Client: Which surface does my minibinder cover? The target is a DUF5615 domain-containing protein from a marine sediment metagenome.

Target: MNFLLDENVPISIKDVIHDLGFDVFTLHDFNMLGIQNGEVAKLALKEKAIIITLDSDFLQLNKSLQKKSRVVLIKIHPRDPKKIREILNDNLKKYVSKLNNPCKLIITEDDIILEELS

Starting binder: NEEEEEEAEREEDQRIFKYVINEAEKHYKVILKKPKKQMKKYIRYLKNILQELEWYFENASEEDKRRYYKLKRETEELERQQ

Predicted starting complex, target first:
């Protein structure tokens, strides 16, 4: 499994995902800081990566990109990196087998919602 | 017990702070090599990393706290030169 961290995801999350046994990259690794969400989605498709983001605007990608994209959205307030680490440590391995096809995995303080798009 | 769990948490905070400050210093060096037109977005990214460090700061070692303050001042200076 290969993951792409959106720009605002805490950098310590690279460590978490790597320790879970997965490949992980940031936009900085690609020298692509500051690009728009549509371009992040296209990069993820090219790299066969699942997007991890804190930005709910990824739920509103154009229809063509939505049908192809695999997105994990973490919606918590405040965006405490310790809580984000905990969420991923507790849940990512459990769901990874369900993230092989286009999907939206939405994790909040209270709920986990998986929307499979195929 | 609670005391051992609290010490383990403080040690984990120290480890994470050290990981993140190391990455922040690497990004600072990358910024120094960027064209001026691109520098603003890389400075913004570095500021986000510094903000992440604040969540772990209380338990960071004194050495790493000094690294944080130095890097924060350097980042503010770069921003002022924009």
């Amino acid at each position: 499994m290969n993951f792409l961290l959106d720009e605002n995801v805490p950098i310590s999350i690279k460590d978490v995902i790597h320790d879970l046994g997965f490949d992980v990259f940031t936009l900085h690794d690609f020298n692509m800081l500051g690009i728009q969400n549509g371009e992040v989605a296209k990069l993820a498709l090219k790299e066969k990566a699942i997007i991890i983001t804190l930005d709910s605007d990824f739920l509103q990608l154009n229809k063509s990109l939505q049908k192809k994209s695999r997105v994990v959205l973490i919606k918590i307030h405040p965006r405490d990196p310790k809580k984000i680490r905990e969420i991923l440590n507790d849940n990512l391995k459990k769901y990874v087998s369900k993230l092989n096809n286009p999907c939206k995995l939405i994790i909040t303080e209270d709920d986990i919602i998986l929307e499979e798009l195929s | 017990n609670e005391e051992e769990e609290e010490e383990a948490e403080r040690e984990e905070d120290q480890r994470i702070f050290k990981y993140v400050i190391n990455e922040a210093e690497k990004h600072y060096k990358v910024i120094l090599k960027k064209p001026k037109k691109q520098m603003k977005k890389y400075i913004r990214y570095l500021k986000n990393i510094l903000q992440e460090l604040e969540w772990y700061f209380e338990n960071a070692s004194e050495e790493d706290k000094r690294r944080y303050y130095k890097l924060k001042r350097e980042t503010e200076e770069l921003e002022r030169q924009q």

Consultant: Two binder helices cover a patch formed by the target's Glu7 to Asp15, His28 to Leu33, and Pro78 to Arg85. All structures and outcomes here are computed, with each effect coming from a comparison of predicted interfaces rather than a measurement.

Client: What do the binder replacements R15Y and Y56W do?

Consultant: The variant ranks about the same, so the start remains the running best. On helix 1, position 15 gives up its salt bridge to the target's Asp15. On helix 2, Trp56 rests against the target's Pro81 and Lys82, as tyrosine does.

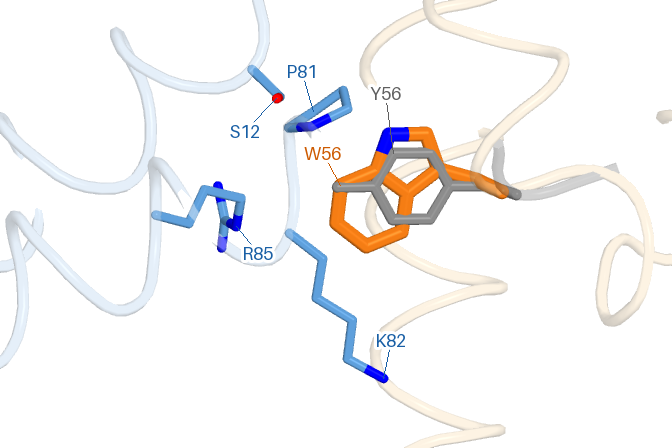
Y56W near the target's Pro81 and Lys82, with the old side chain gray, the new one orange and target residues blue. Here and below, any dashes link polar atoms that lie close in one sampled model; some don't hold up in repeat predictions, and the text doesn't count them.

Client: And E23H on helix 1 with N48Q on helix 2?

Consultant: The modelled interaction gets stronger, making this the running best. His23 keeps the glutamate's contact with the target's Ile11. Where Asn48 only grazes the target's Asn8, the longer Gln48 lies against it and hydrogen-bonds to the backbone of Glu7. That reach may explain the gain, though neither replacement is tested alone.

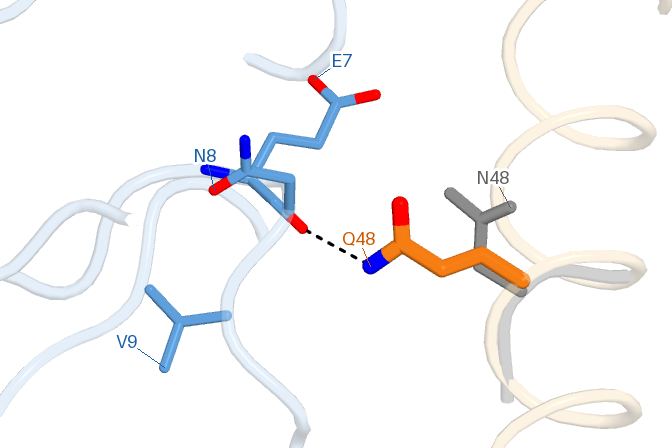
N48Q beside the target's Glu7, Asn8 and Val9.

Client: What about Y45R and Q48N, both on helix 2?

Consultant: The calculation disfavors them, so both are dropped. Tyr45 spans the target's Glu7, His28 and Leu33; arginine adds a hydrogen bond to Glu7's backbone but loses His28. The shorter Asn48 makes no lasting contact, which fits a need for reach there.

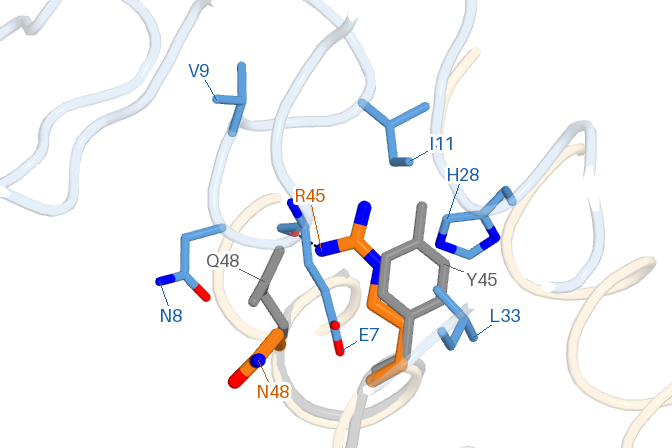
Y45R and Q48N near the target's Glu7, Asn8, His28 and Leu33.

Client: R44L with E52Q, on the same helix?

Consultant: That ranks worse and is set aside. Arg44 only skims the target, and leucine loses touch. Glu52 hydrogen-bonds to the backbone of the target's Ile11 and Ser12 and to Ser12's side chain, whereas glutamine keeps only the Ile11 bond and leaves Pro81. A carboxylate, with two accepting oxygens, probably suits these donors better.

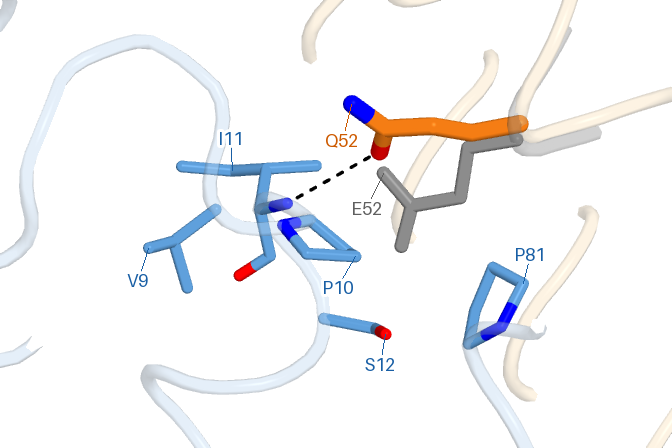
E52Q by the target's Pro10, Ile11, Ser12 and Pro81.

Client: How do I16V and H23P fare on helix 1?

Consultant: The ranking hardly moves, and the running best stays. The smaller Val16 mostly withdraws from the target's Arg85, and Pro23 leaves Ile11. The binder's Tyr19 and Ile49 pick up contacts with Ile11, perhaps compensating.

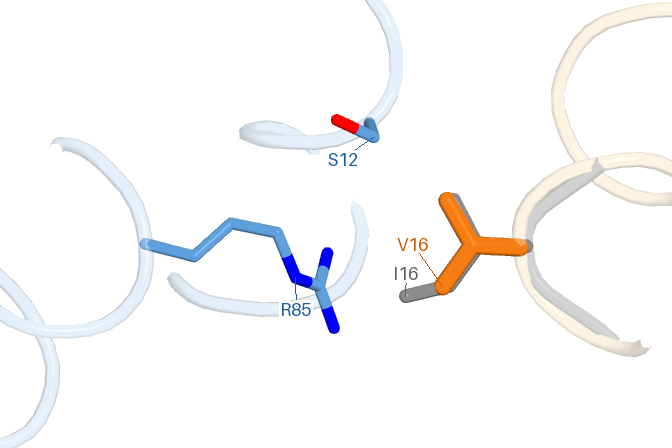
I16V near the target's Ser12 and Arg85.

Client: Suppose E52Q comes with D13R, on helix 1?

Consultant: This variant is less likely to bind, by the model, and is not kept. Asp13's salt bridge with the target's Lys82 becomes a meeting of like charges. Gln52 again loses the hydrogen bonds to Ser12. Either could contribute.

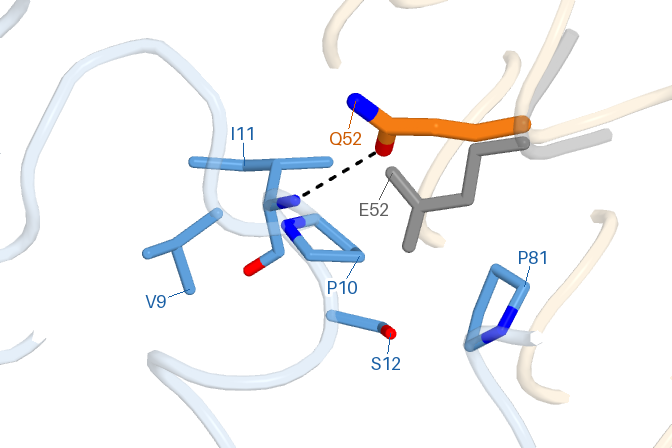
E52Q alongside the target's Pro10, Ile11, Ser12 and Pro81.

Client: What happens with R44N and W55L on helix 2?

Consultant: They are predicted to destabilize the complex, so neither stays. Trp55's broad ring covers the target's Pro78, Asp80 and Pro81, while leucine reaches only Pro81 and Lys82. Asn44 has no stable contact, but the arginine offers little here, so I suspect the lost ring.

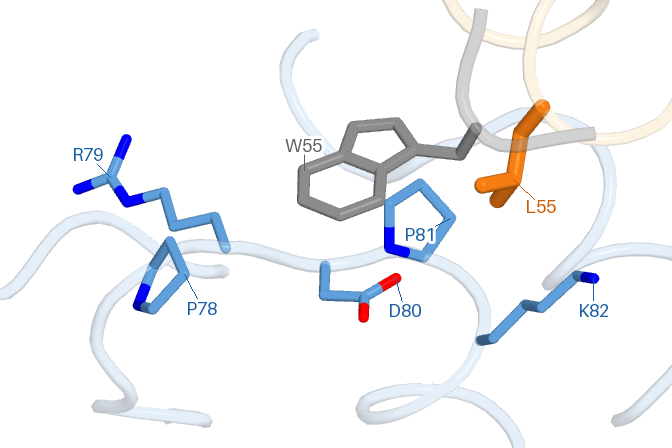
W55L against the target's Pro78 to Lys82.

Client: And Y45H with E52F?

Consultant: The pair ranks far worse and is discarded. The model cannot place the binder reliably, so the new contacts are unknown. Histidine is smaller than Tyr45, and phenylalanine cannot accept the hydrogen bonds that Glu52 takes from the target's Ile11 and Ser12.

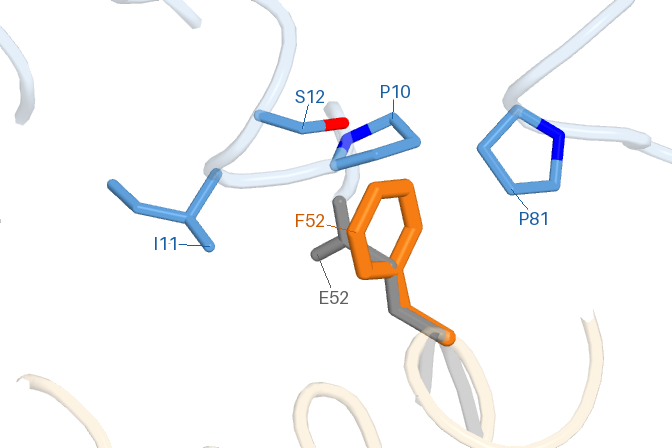
E52F, laid onto the earlier design's pose, by the target's Pro10, Ile11, Ser12 and Pro81.

Client: What about two methionines on helix 2, I49M and Y56M?

Consultant: The calculation favors this variant, which becomes the running best. Ile49 has no persistent contact, but flexible Met49 reaches the target's Ile11, a plausible hydrophobic gain. Met56 gives up the tyrosine's contacts with Pro81 and Lys82 and just brushes Arg85. Meanwhile, the binder's Glu9 gains a salt bridge to the target's Lys82, and Glu12 loses one to Arg85. The credit cannot be divided.

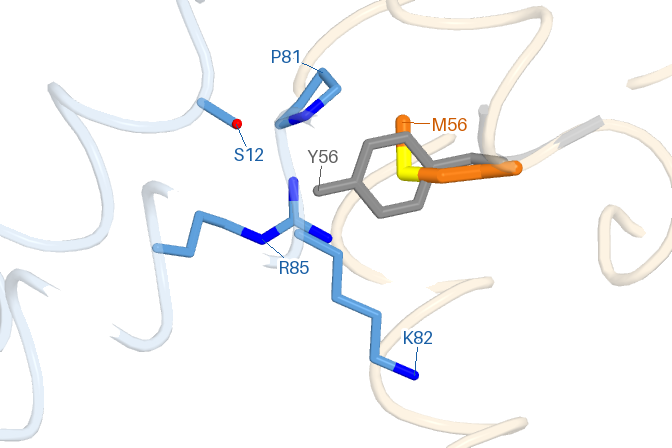
Y56M near the target's Pro81, Lys82 and Arg85.

Client: K34V in the loop, with Y45F?

Consultant: The modelled interaction is essentially unchanged, so neither is adopted. Lys34 has only a glancing contact with the target's Asn31 to lose. Phe45 covers the same Glu7, His28 and Leu33 as tyrosine, suggesting the hydroxyl is dispensable.

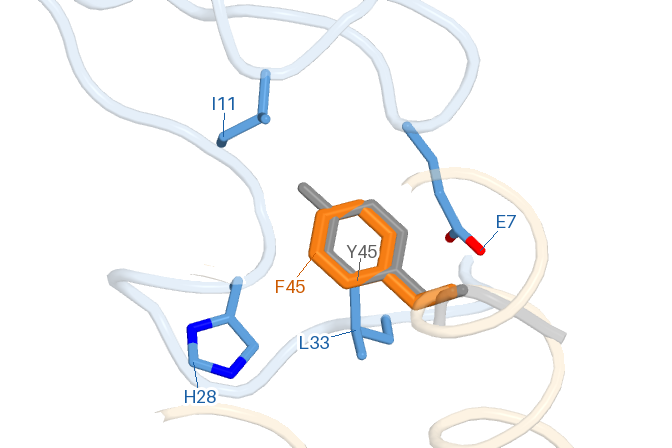
Y45F among the target's Glu7, His28 and Leu33.

Client: And D13E with Y45H?

Consultant: These rank level with the running best, which stands. Asp13 is now marginal at the interface, and Glu13 makes no lasting contact. His45 retains only the target's Leu33. Its tolerance here points toward Phe52 as the trouble in the earlier pairing, although the background differs.

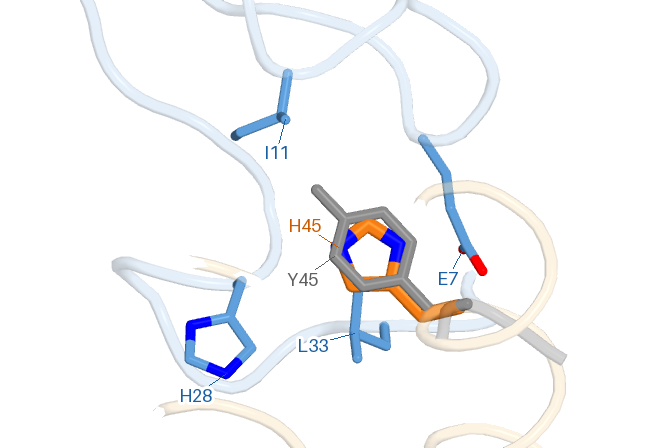
Y45H near the target's Glu7, His28 and Leu33.

Client: How about Y19F and V20Y, neighbors on helix 1?

Consultant: The variant is far less likely to bind, by the model, and is dropped. Tyr19 and Val20 both sit against the target's Ile11 and Ser12, with Tyr19 also reaching Asp15. No trustworthy arrangement emerges for the variant. Tyrosine may be too bulky for valine's space, but the missing hydroxyl at 19 could also matter.

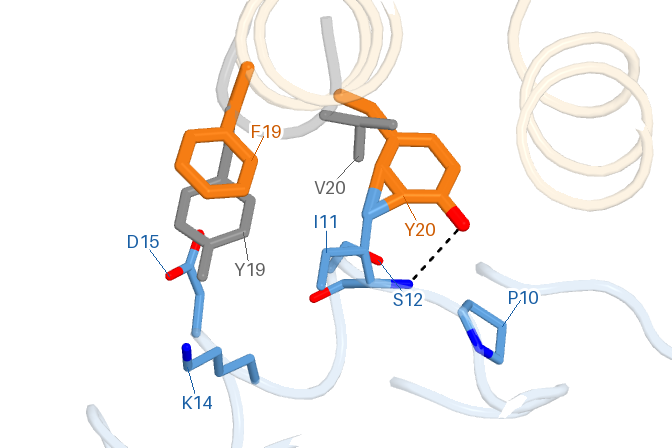
V20Y and Y19F near the target's Ile11, Ser12 and Asp15.

Client: Y42N with E52I, on helix 2?

Consultant: The calculation strongly disfavors that, leaving the running best in place. Tyr42 hydrogen-bonds to the target's Asn31 and leans on Leu33, which asparagine may be too short to do. Isoleucine removes Glu52's acceptors. The binder's position becomes uncertain, so these explanations are inferences.

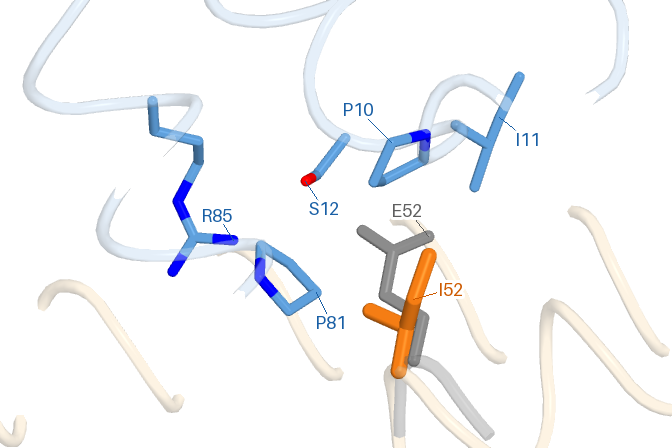
E52I, overlaid on the earlier design's pose, near the target's Ile11, Ser12 and Pro81.

Client: And Y42F with E52M?

Consultant: The modelled interaction gets much weaker, with no dependable placement, so these go too. Phenylalanine keeps Tyr42's ring and methionine roughly matches Glu52's length, but both lack the oxygens that bond to the target. Shape alone seems insufficient at one or both positions.

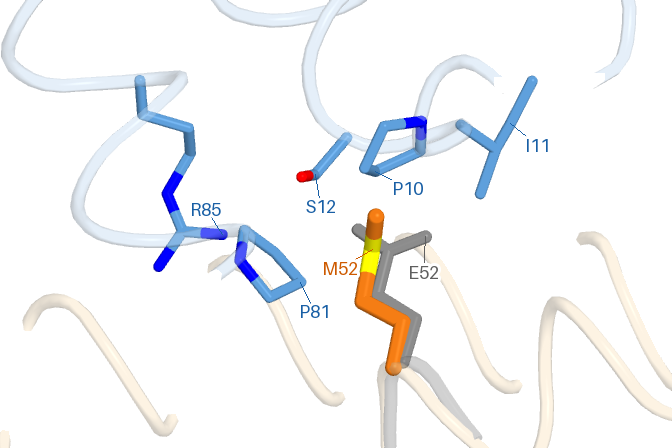
E52M, superimposed on the earlier design's pose, near the target's Ile11, Ser12 and Pro81.

Client: What do D13N and M49L do?

Consultant: They make little difference to the ranking and are not carried forward. Asn13 loses only faint contacts with the target's Lys82 and Arg85. Leu49 meets the target's Ile11 as methionine does, so either hydrophobic side chain appears adequate.

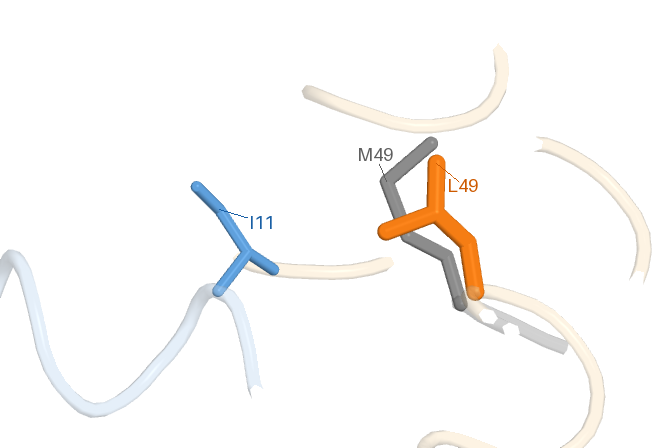
M49L beside the target's Ile11.

Client: And E52I with W55R?

Consultant: That is predicted to destabilize the complex greatly, and is not kept. The model finds no convincing fit. Glu52's hydrogen bonds and Trp55's cover over the target's Pro78 and Pro81 are presumably lost together.

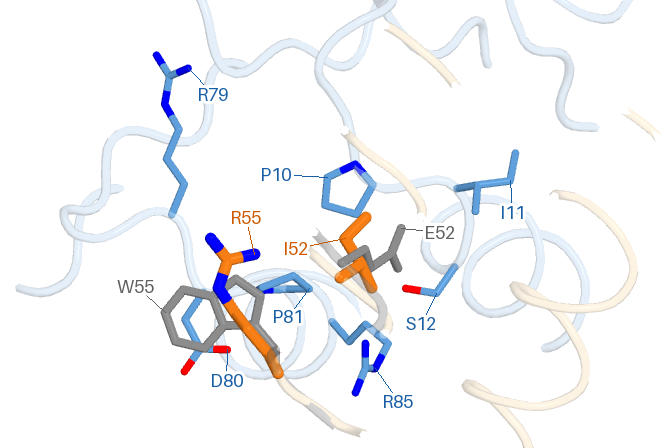
E52I and W55R, laid onto the earlier design's pose, near the target's Ile11, Ser12, Asp80 and Pro81.

Client: Which design comes out best overall?

Consultant: The one carrying E23H, N48Q, I49M and Y56M. It ranks better than the start and has a confidently predicted interface, though real binding is unknown.

Final binder: NEEEEEEAEREEDQRIFKYVINHAEKHYKVILKKPKKQMKKYIRYLKQMLQELEWMFENASEEDKRRYYKLKRETEELERQQ

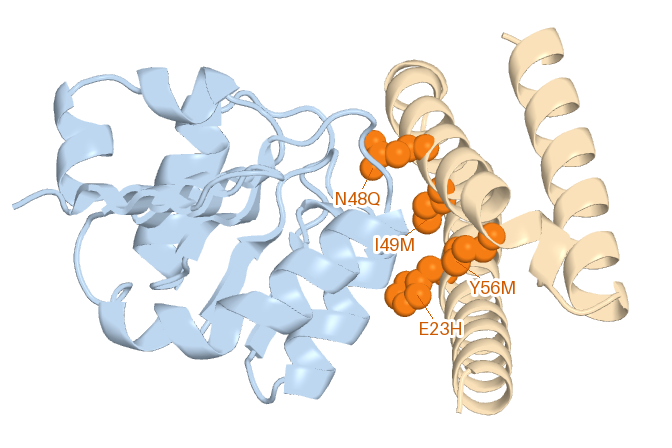
The whole final complex, with the target pale blue, the binder pale orange and side chains that differ from the start as orange spheres.

Client: So what does this target want from a binder?

Consultant: The predictions favor glutamate at binder position 52, accepting hydrogen bonds from the target's Ile11 and Ser12. Every variant replacing it ranks worse, and far worse with nonpolar side chains, though each carries a second replacement.

Around it, they favor Tyr19, a compact Val20, and methionine or leucine at 49 against the target's Ile11. They also favor Gln48 reaching Glu7's backbone, Tyr42 bonding to Asn31, and Trp55's broad ring over Pro78 and Pro81. Position 45 accepts tyrosine, phenylalanine or histidine against Leu33, and 56 need not be aromatic.

As far as paired replacements can show, avoid losing the carboxylate at 52, adding bulk at 20, shrinking 48 or 55, and putting positive charge beside the target's Lys82.